Mutations in a minibinder against a Rhodococcus GGDEF domain

The target is a GGDEF domain-containing protein from an unclassified Rhodococcus.

Target sequence: MLVPTILMASLRSSVTAMTARLVDLADTDPLTGLLNRRGLTARVTVMLDQACSFDVSLQACLVDIDHFKSVDDDFGHAIGDDVLVEVAATLHAVAGPDAVVARLGGEEFPVLGLVPSMGGVEGNRTGETRLRKCSPNHCPG

Starting binder, the first template: PEEPVIDLVMETLRALKDEGGLSDEEIERYRRRLEEGLAELERRMEEYMRELAREPGSPGAFELMERILQTAAIIAMARAIIRALDRVAARRR

Predicted complex (target, then binder):
Amino acid sequence: MLVPTILMASLRSSVTAMTARLVDLADTDPLTGLLNRRGLTARVTVMLDQACSFDVSLQACLVDIDHFKSVDDDFGHAIGDDVLVEVAATLHAVAGPDAVVARLGGEEFPVLGLVPSMGGVEGNRTGETRLRKCSPNHCPG
Amino acid sequence: PEEPVIDLVMETLRALKDEGGLSDEEIERYRRRLEEGLAELERRMEEYMRELAREPGSPGAFELMERILQTAAIIAMARAIIRALDRVAARRR
């Protein structure tokens, strides 16, 4: 009895590890390593469930460097890619380990986080789900 | 305060795309201007981060985080362009 159970547990662990690798490849942007649209959608679903279950709010900011990319399209594959990689790394570092950062549409970087929606001491914000577009060229001053 | 650095990034990028267009002196001038703007943005971002850390639950904390992320994106773009200028300079040596 124990031997067949141990073999089945080992097989399940191997399949689980392989499945996780395939999901990573499907859900990430190969240039930046951030989540792509598919990966973001999956994480938003989890975050919304958490928001309902634990009375926290989902907050989102969309960082858009669209203006920069349009200048770069003709010549600067290498420079444009370097910019995207640097932005991705910097946003990931600044947003912190609990935030979700993704890359959409080439030049858009959603940054999402959960914050307490009730009047808690730390992390108390407006307590609402907000989506804002933030562009270095068009941000409100 | 961010717009002058954005403008400079775009100006430098256009100059890099103009083949054979930058002398060694122009490269150094762009590099220096970008580094000066970058230093100011980094200082501002540190101020924003200290302000957020002081009152992370304040009514303005969300706007402050947005400003931090916007500033971080501009800093990242400037750093990437400085690296591109350094590569051009290195190829001429």

All structures and effects described here are computed, and none rests on a binding measurement.

1. The first mutant changes binder serine 58 to asparagine, arginine 79 to histidine and alanine 80 to lysine. Ser58 has no lasting contact, Arg79 grazes target Glu86, and Ala80 rests on target Val83. The mutant scores far below the template and cannot be placed reliably. Lysine may crowd the space beside target Val83.

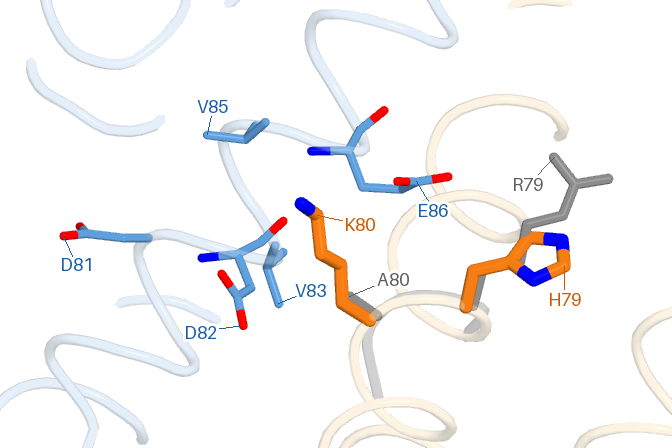
Alanine 80 to lysine and arginine 79 to histidine, overlaid on the template pose near target Val83 and Glu86, with old side chains gray, new ones orange and target residues blue. Dashes in these pictures mark polar contacts in a single prediction; the text goes by what most predictions agree on, which may be fewer bonds.

2. Proline 56 to alanine alters a non-contacting loop residue, and arginine 87 to tyrosine replaces the salt-bridge partner of target Asp82. The pair is predicted to be strongly deleterious. Neither new residue engages, and the binder shifts, losing packing on target Phe68 and Val83. The missing charge pair is a plausible cause.

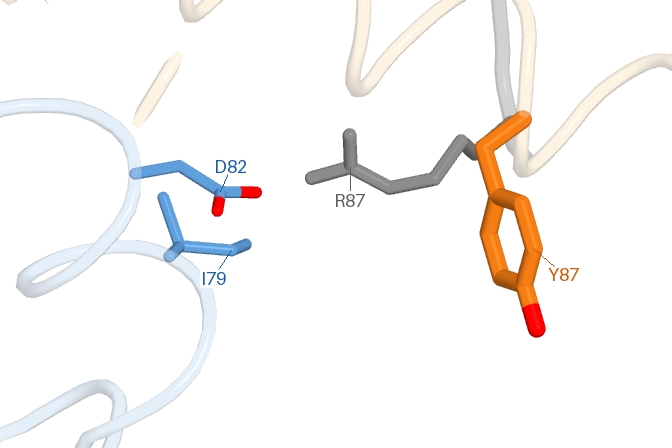
Arginine 87 to tyrosine, with target Ile79 and Asp82.

3. Leucine 13 to methionine is paired with isoleucine 68 to arginine. Leu13 packs against target Ile79, while Ile68 only brushes target Val94. This mutant scores above the template and replaces it. Arg68 remains marginal, but Met13 reaches target Phe68, whose ring may suit a flexible, sulfur-containing chain.

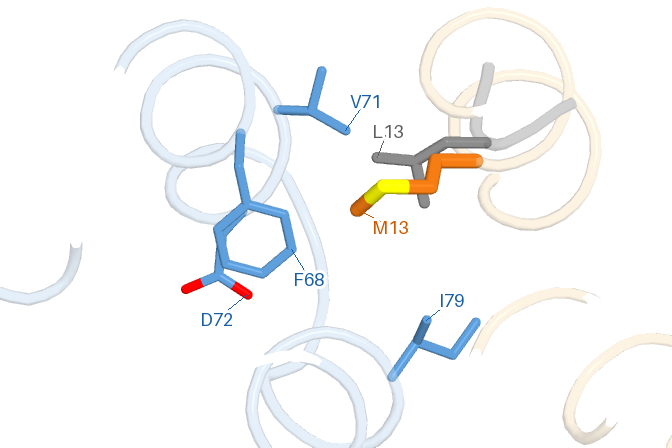
Leucine 13 to methionine, with target Phe68, Val71 and Ile79.

4. The mutations are lysine 17 to asparagine and arginine 68 to glutamine, at residues lying against target Phe75 and just reaching target Val94, respectively. The predicted effect is deleterious. Asn17 hydrogen-bonds to the backbone of target Gly76 and Gln68 packs on target Val94, yet removing two positive charges may cost more against this acidic surface.

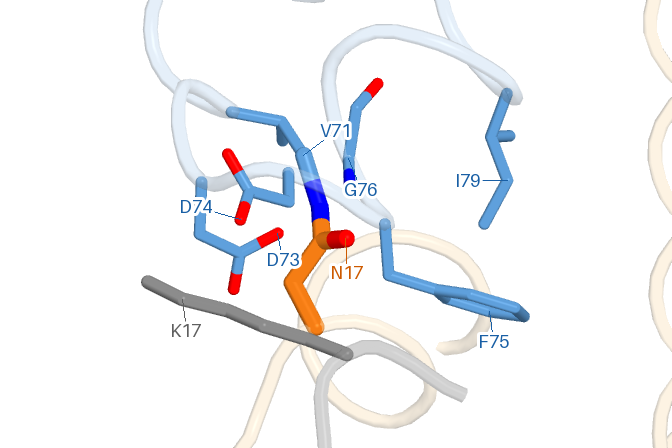
Lysine 17 to asparagine, with target Asp74, Phe75 and Gly76.

5. Isoleucine 6 to histidine accompanies leucine 69 to phenylalanine. Ile6 has no regular partner, whereas Leu69 sits among target Cys61, Leu91, Ala95 and Val111. The combination is predicted to be beneficial and becomes the template. In a shifted pose, His6 packs on target Asp66 and hydrogen-bonds to its backbone, while Phe69 adds target Val94 to its nonpolar neighbours. Either could account for the gain.

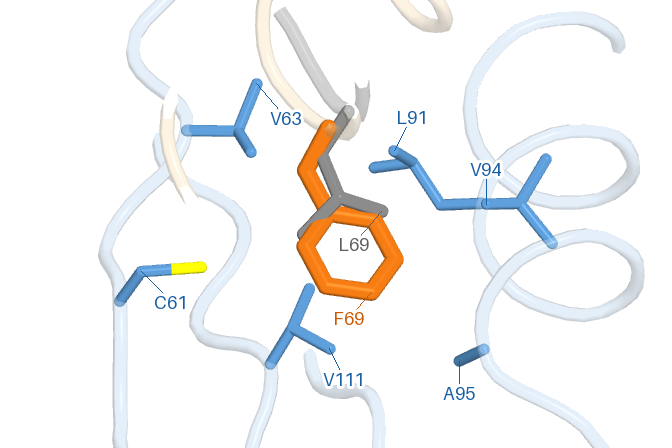
Leucine 69 to phenylalanine, with target Cys61, Leu91, Val94 and Val111.

6. Phenylalanine 69 to glutamine alters the occupant of that patch, and alanine 72 to methionine enlarges a residue skimming target Thr90, Leu91 and Val94. The mutant scores far below the template, with no dependable pose. A polar amide probably suits the patch poorly, and methionine may not fit alongside.

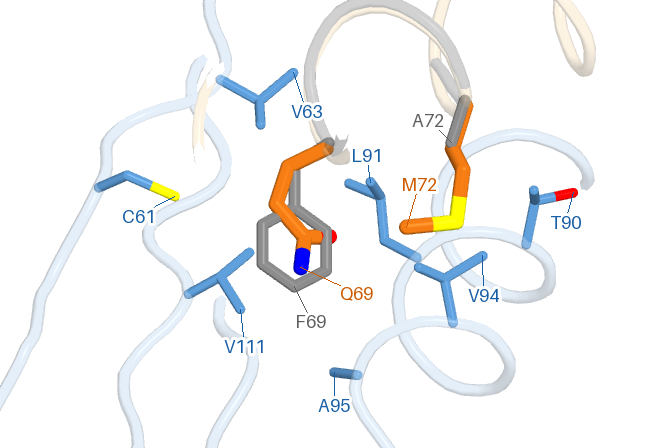
Phenylalanine 69 to glutamine and alanine 72 to methionine, overlaid on the template pose near target Leu91, Val94 and Val111.

7. Methionine 65 to arginine, phenylalanine 69 to leucine and alanine 80 to valine act along one helix. The old residues contact target Gln59, the Leu91 patch, and Val83 and Glu86, respectively. Scoring above the template, this mutant is carried forward. The binder resettles and loses its His6 contacts, but Arg65 extends to target Val115, Val80 adds target Asp82, and the Phe62 backbone hydrogen-bonds to target Gln59. Binder Met45 and Ala72 now cover target Val94, so closer overall seating may explain the gain.

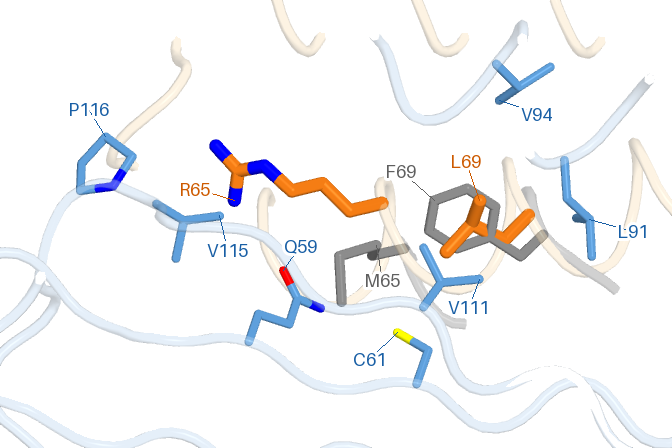
Phenylalanine 69 to leucine and methionine 65 to arginine, with target Gln59, Leu91 and Val115.

8. Leucine 16 to phenylalanine joins arginine 65 to histidine and valine 80 to serine. Leu16 lacks a steady partner, while Arg65 and Val80 hold the contacts just described. The result scores below the template. Phe16 finds target Ile79, but His65 hardly reaches the target, Ser80 keeps only target Val83, and the Phe62 hydrogen bond disappears. The shorter or more polar replacements probably cover too little surface.

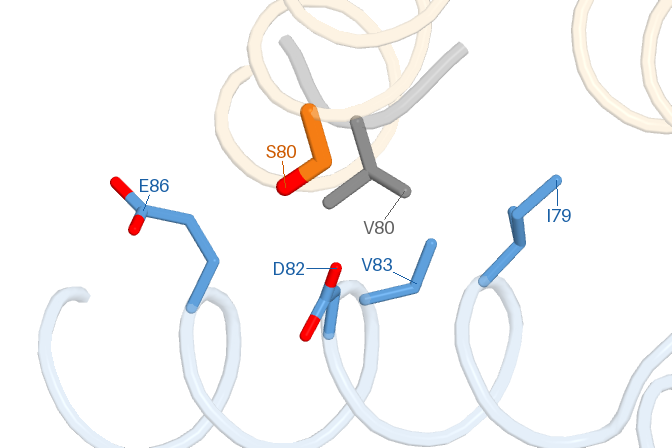
Valine 80 to serine, with target Asp82, Val83 and Glu86.

9. Glutamate 66 to serine shortens a residue lying on target Cys61, and isoleucine 74 to valine trims one without a stable contact. The pair is predicted to be neutral, and the template is kept. Ser66 meets target Arg132 and Val74 meets target Pro136, gains that perhaps offset lost contacts with target Gln59.

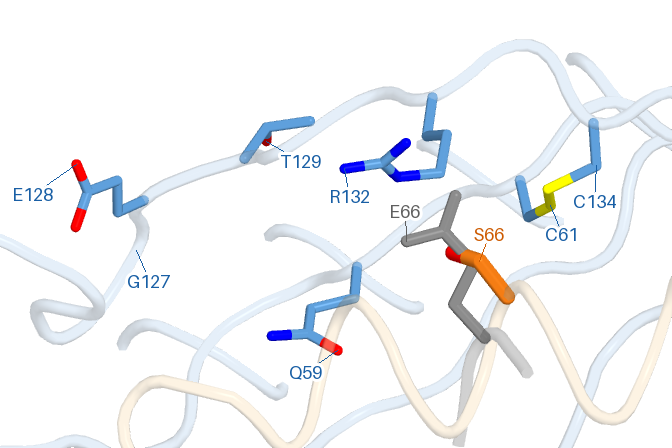
Glutamate 66 to serine, with target Cys61 and Arg132.

10. Arginine 68 to leucine is combined with alanine 72 to lysine and isoleucine 81 to leucine. Arg68 and Ala72 both pack on target Val94, the arginine also hydrogen-bonding to its backbone, while Ile81 grazes target Phe68 and Ile79. The prediction is strongly deleterious, and the placement is uncertain. Leucine cannot supply that side-chain hydrogen bond, and lysine may be too large for position 72.

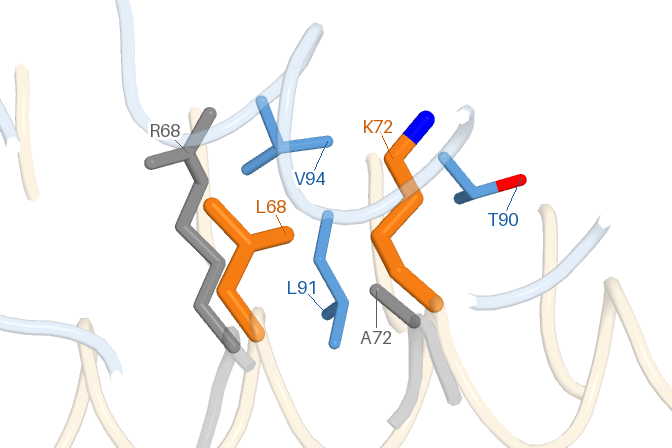
Alanine 72 to lysine and arginine 68 to leucine, with target Thr90, Leu91 and Val94.

11. Phenylalanine 62 to leucine and arginine 65 to isoleucine replace two residues covering target Gln59 and Val115. Valine 80 to methionine lengthens the one on target Asp82, Val83 and Glu86. This mutant scores far below the template. The pose moves, and although Met80 keeps its partners, Leu62 retains only packing on target Gln59 and Ile65 disengages. Uncovering target Val115 may contribute.

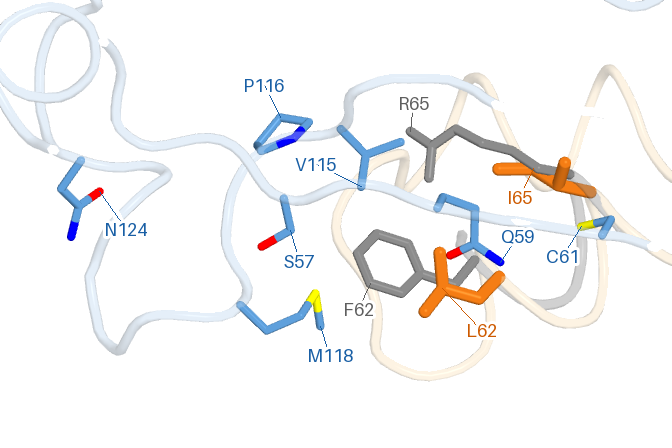
Phenylalanine 62 to leucine and arginine 65 to isoleucine, with target Gln59 and Val115.

12. The mutations are alanine 72 to asparagine, alanine 76 to methionine and arginine 83 to tyrosine. Ala72 touches target Val94, Ala76 nestles among target Glu86, Val87 and Thr90, and Arg83 forms a salt bridge with that glutamate. They are predicted to be strongly deleterious, and no credible pose emerges. Larger side chains may prise the helices apart while the charge pair is lost.

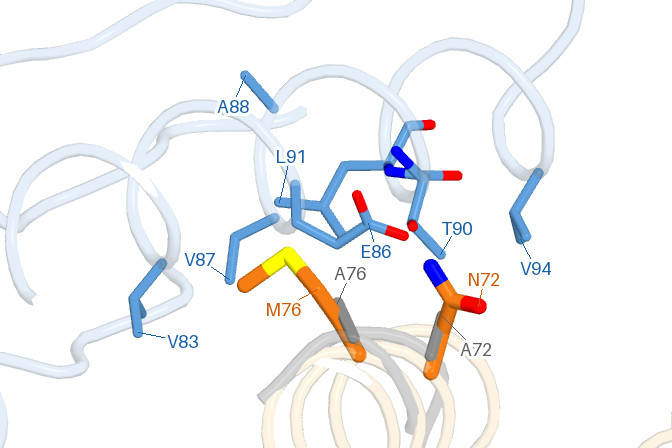
Alanine 76 to methionine and alanine 72 to asparagine, overlaid on the template pose near target Val87, Thr90 and Val94.

13. Phenylalanine 62 to serine removes the ring from target Gln59 and Val115, while alanine 76 to leucine adds bulk against target Glu86, Val87 and Thr90. The mutant scores far below the template and lacks a trustworthy pose. A gap at the first site or crowding at the second could be responsible.

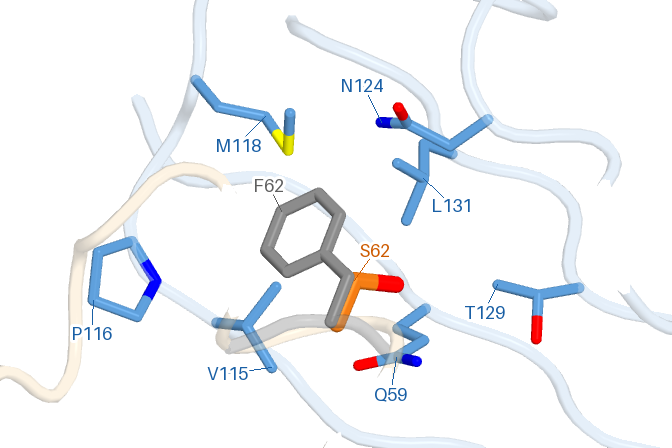
Phenylalanine 62 to serine, overlaid on the template pose near target Gln59 and Val115.

14. This mutant carries leucine 16 to methionine, methionine 45 to phenylalanine and proline 56 to valine. Leu16 has no steady contact, Met45 lies on target Val94, and Pro56 brushes target Pro116. A strongly deleterious effect is predicted. The binder shifts, Met16 merely grazes target Val71 and Ile79, and Phe45, Val56 and Arg65 lose contact. Altered packing or loop shape within the binder is possible, but the contacts do not settle the cause.

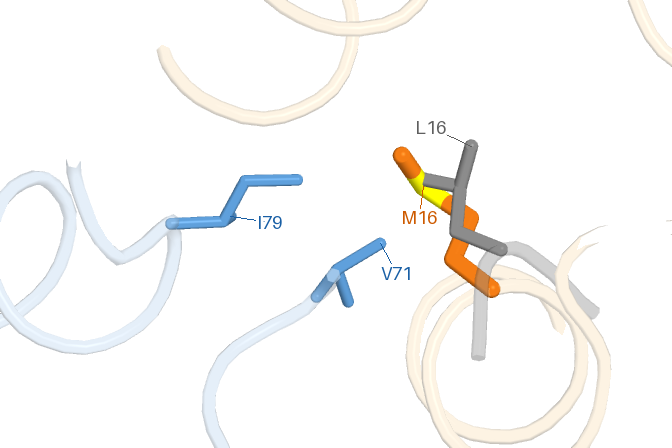
Leucine 16 to methionine, with the old binder overlaid on the new pose near target Val71 and Ile79.

15. Arginine 14 to lysine, glutamate 66 to leucine and arginine 83 to lysine alter a light contact with target Val71, packing on target Cys61 and the bridge to target Glu86. Together they score below the template. Lys14 packs on target Val71 and Leu66 adds target Arg132, but Lys83 disengages and contacts with target Gln59 weaken. Positive charge alone seems insufficient at position 83, where arginine's reach may matter.

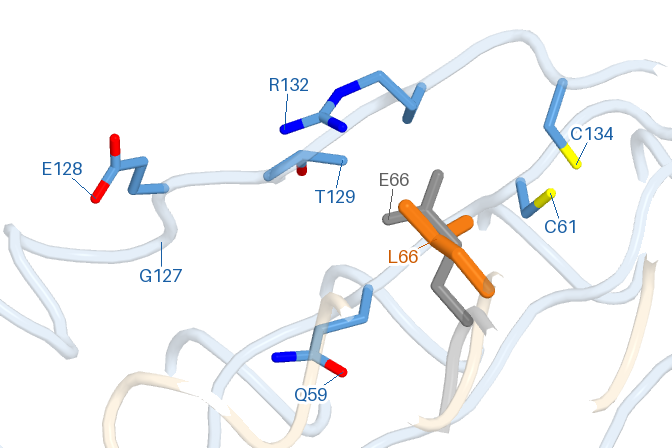
Glutamate 66 to leucine, with target Cys61 and Arg132.

16. Glutamate 19 to arginine, at a non-contacting loop position, comes with phenylalanine 62 to glycine and alanine 72 to proline, which face target Gln59 and Val115, and target Val94, respectively. The mutant scores far below the template. In the displaced pose, Pro72 still touches target Val94, but Arg19 and Gly62 have no lasting partners. Glycine and proline both tend to destabilise helices, probably compounding the loss of the ring.

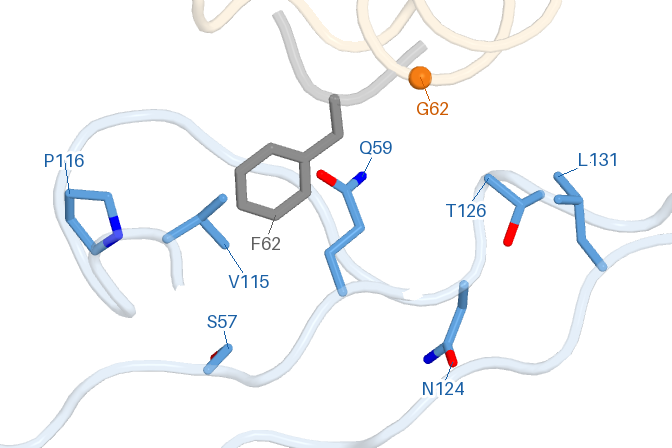
Phenylalanine 62 to glycine, with target Gln59, Val115 and Pro116.

17. Arginine 65 to serine shortens the chain on target Gln59 and Val115, and valine 80 to lysine lengthens the one on target Asp82, Val83 and Glu86. The predicted outcome is strongly deleterious. Ser65 disengages, and although Lys80 keeps all three neighbours, the binder moves and loses the Arg83 salt bridge. Lysine may disturb the helix's seating despite the favourable charges nearby.

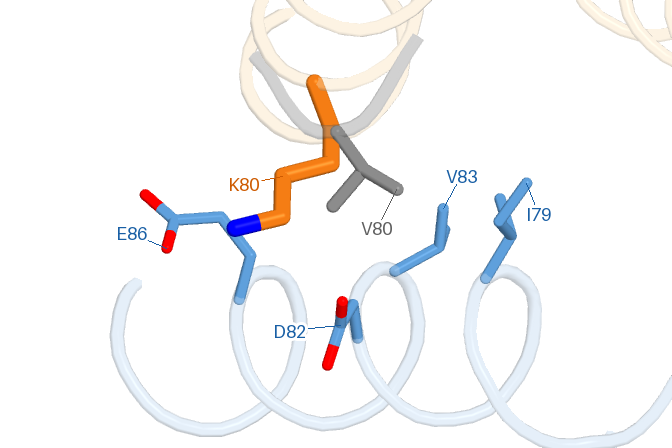
Valine 80 to lysine, with target Asp82, Val83 and Glu86.

18. Lysine 17 to arginine alters the salt-bridge partner of target Asp74, while glutamate 46 to alanine affects no persistent contact. The mutant scores level with the template, which is retained. Arg17 preserves the bridge, packs on target Phe75 and hydrogen-bonds to the backbone of target Val71, while binder Met77 leaves target Phe68. Either basic residue appears adequate here.

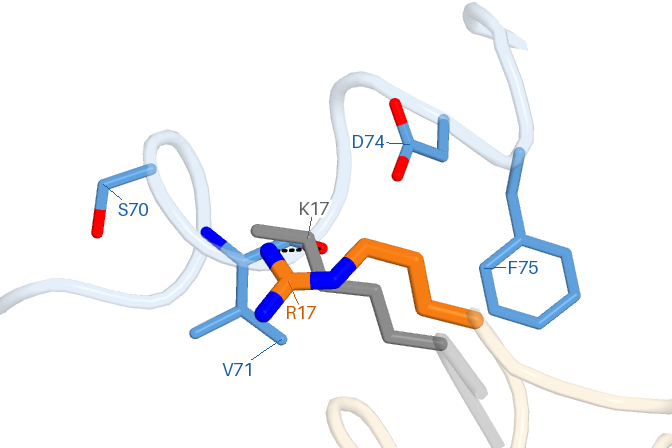
Lysine 17 to arginine, with target Val71, Asp74 and Phe75.

The best design is mutant 7, which scores far above the start and has a confidently predicted interface. It carries His6, Met13, Arg65, Arg68 and Val80, with the original Leu69 restored.

Final sequence: PEEPVHDLVMETMRALKDEGGLSDEEIERYRRRLEEGLAELERRMEEYMRELAREPGSPGAFELRERRLQTAAIIAMARVIIRALDRVAARRR

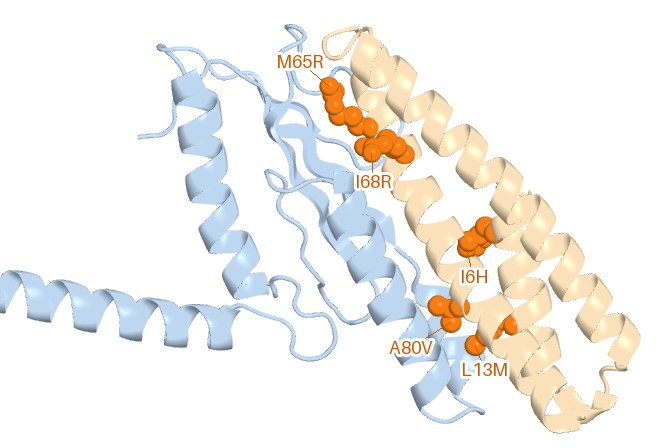
The final complex, with the target pale blue, the binder pale orange and side chains differing from the start as orange spheres.

Because mutations always come in groups, individual preferences remain inferences. The predictions favor a binder whose third helix lies closely along the target, with Phe62 and Arg65 covering target Gln59 and Val115, and leucine or phenylalanine at 69 in the nonpolar patch of target Cys61, Leu91 and Val111. They favor alanine at 72 and 76 against the opposing helix, and a compact valine at 80 over target Val83. On the first helix, Met10 and Met13 cover target Phe68. Binder Arg68 suits the backbone of target Val94, while Arg83 and a basic residue at 17 suit target Glu86 and Asp74. The changes to avoid are bulk at 72 or 76, long chains at 80, a polar residue at 69, smaller residues at 62 or 65, glycine or proline within the third helix, and replacement of Arg83 or Arg87.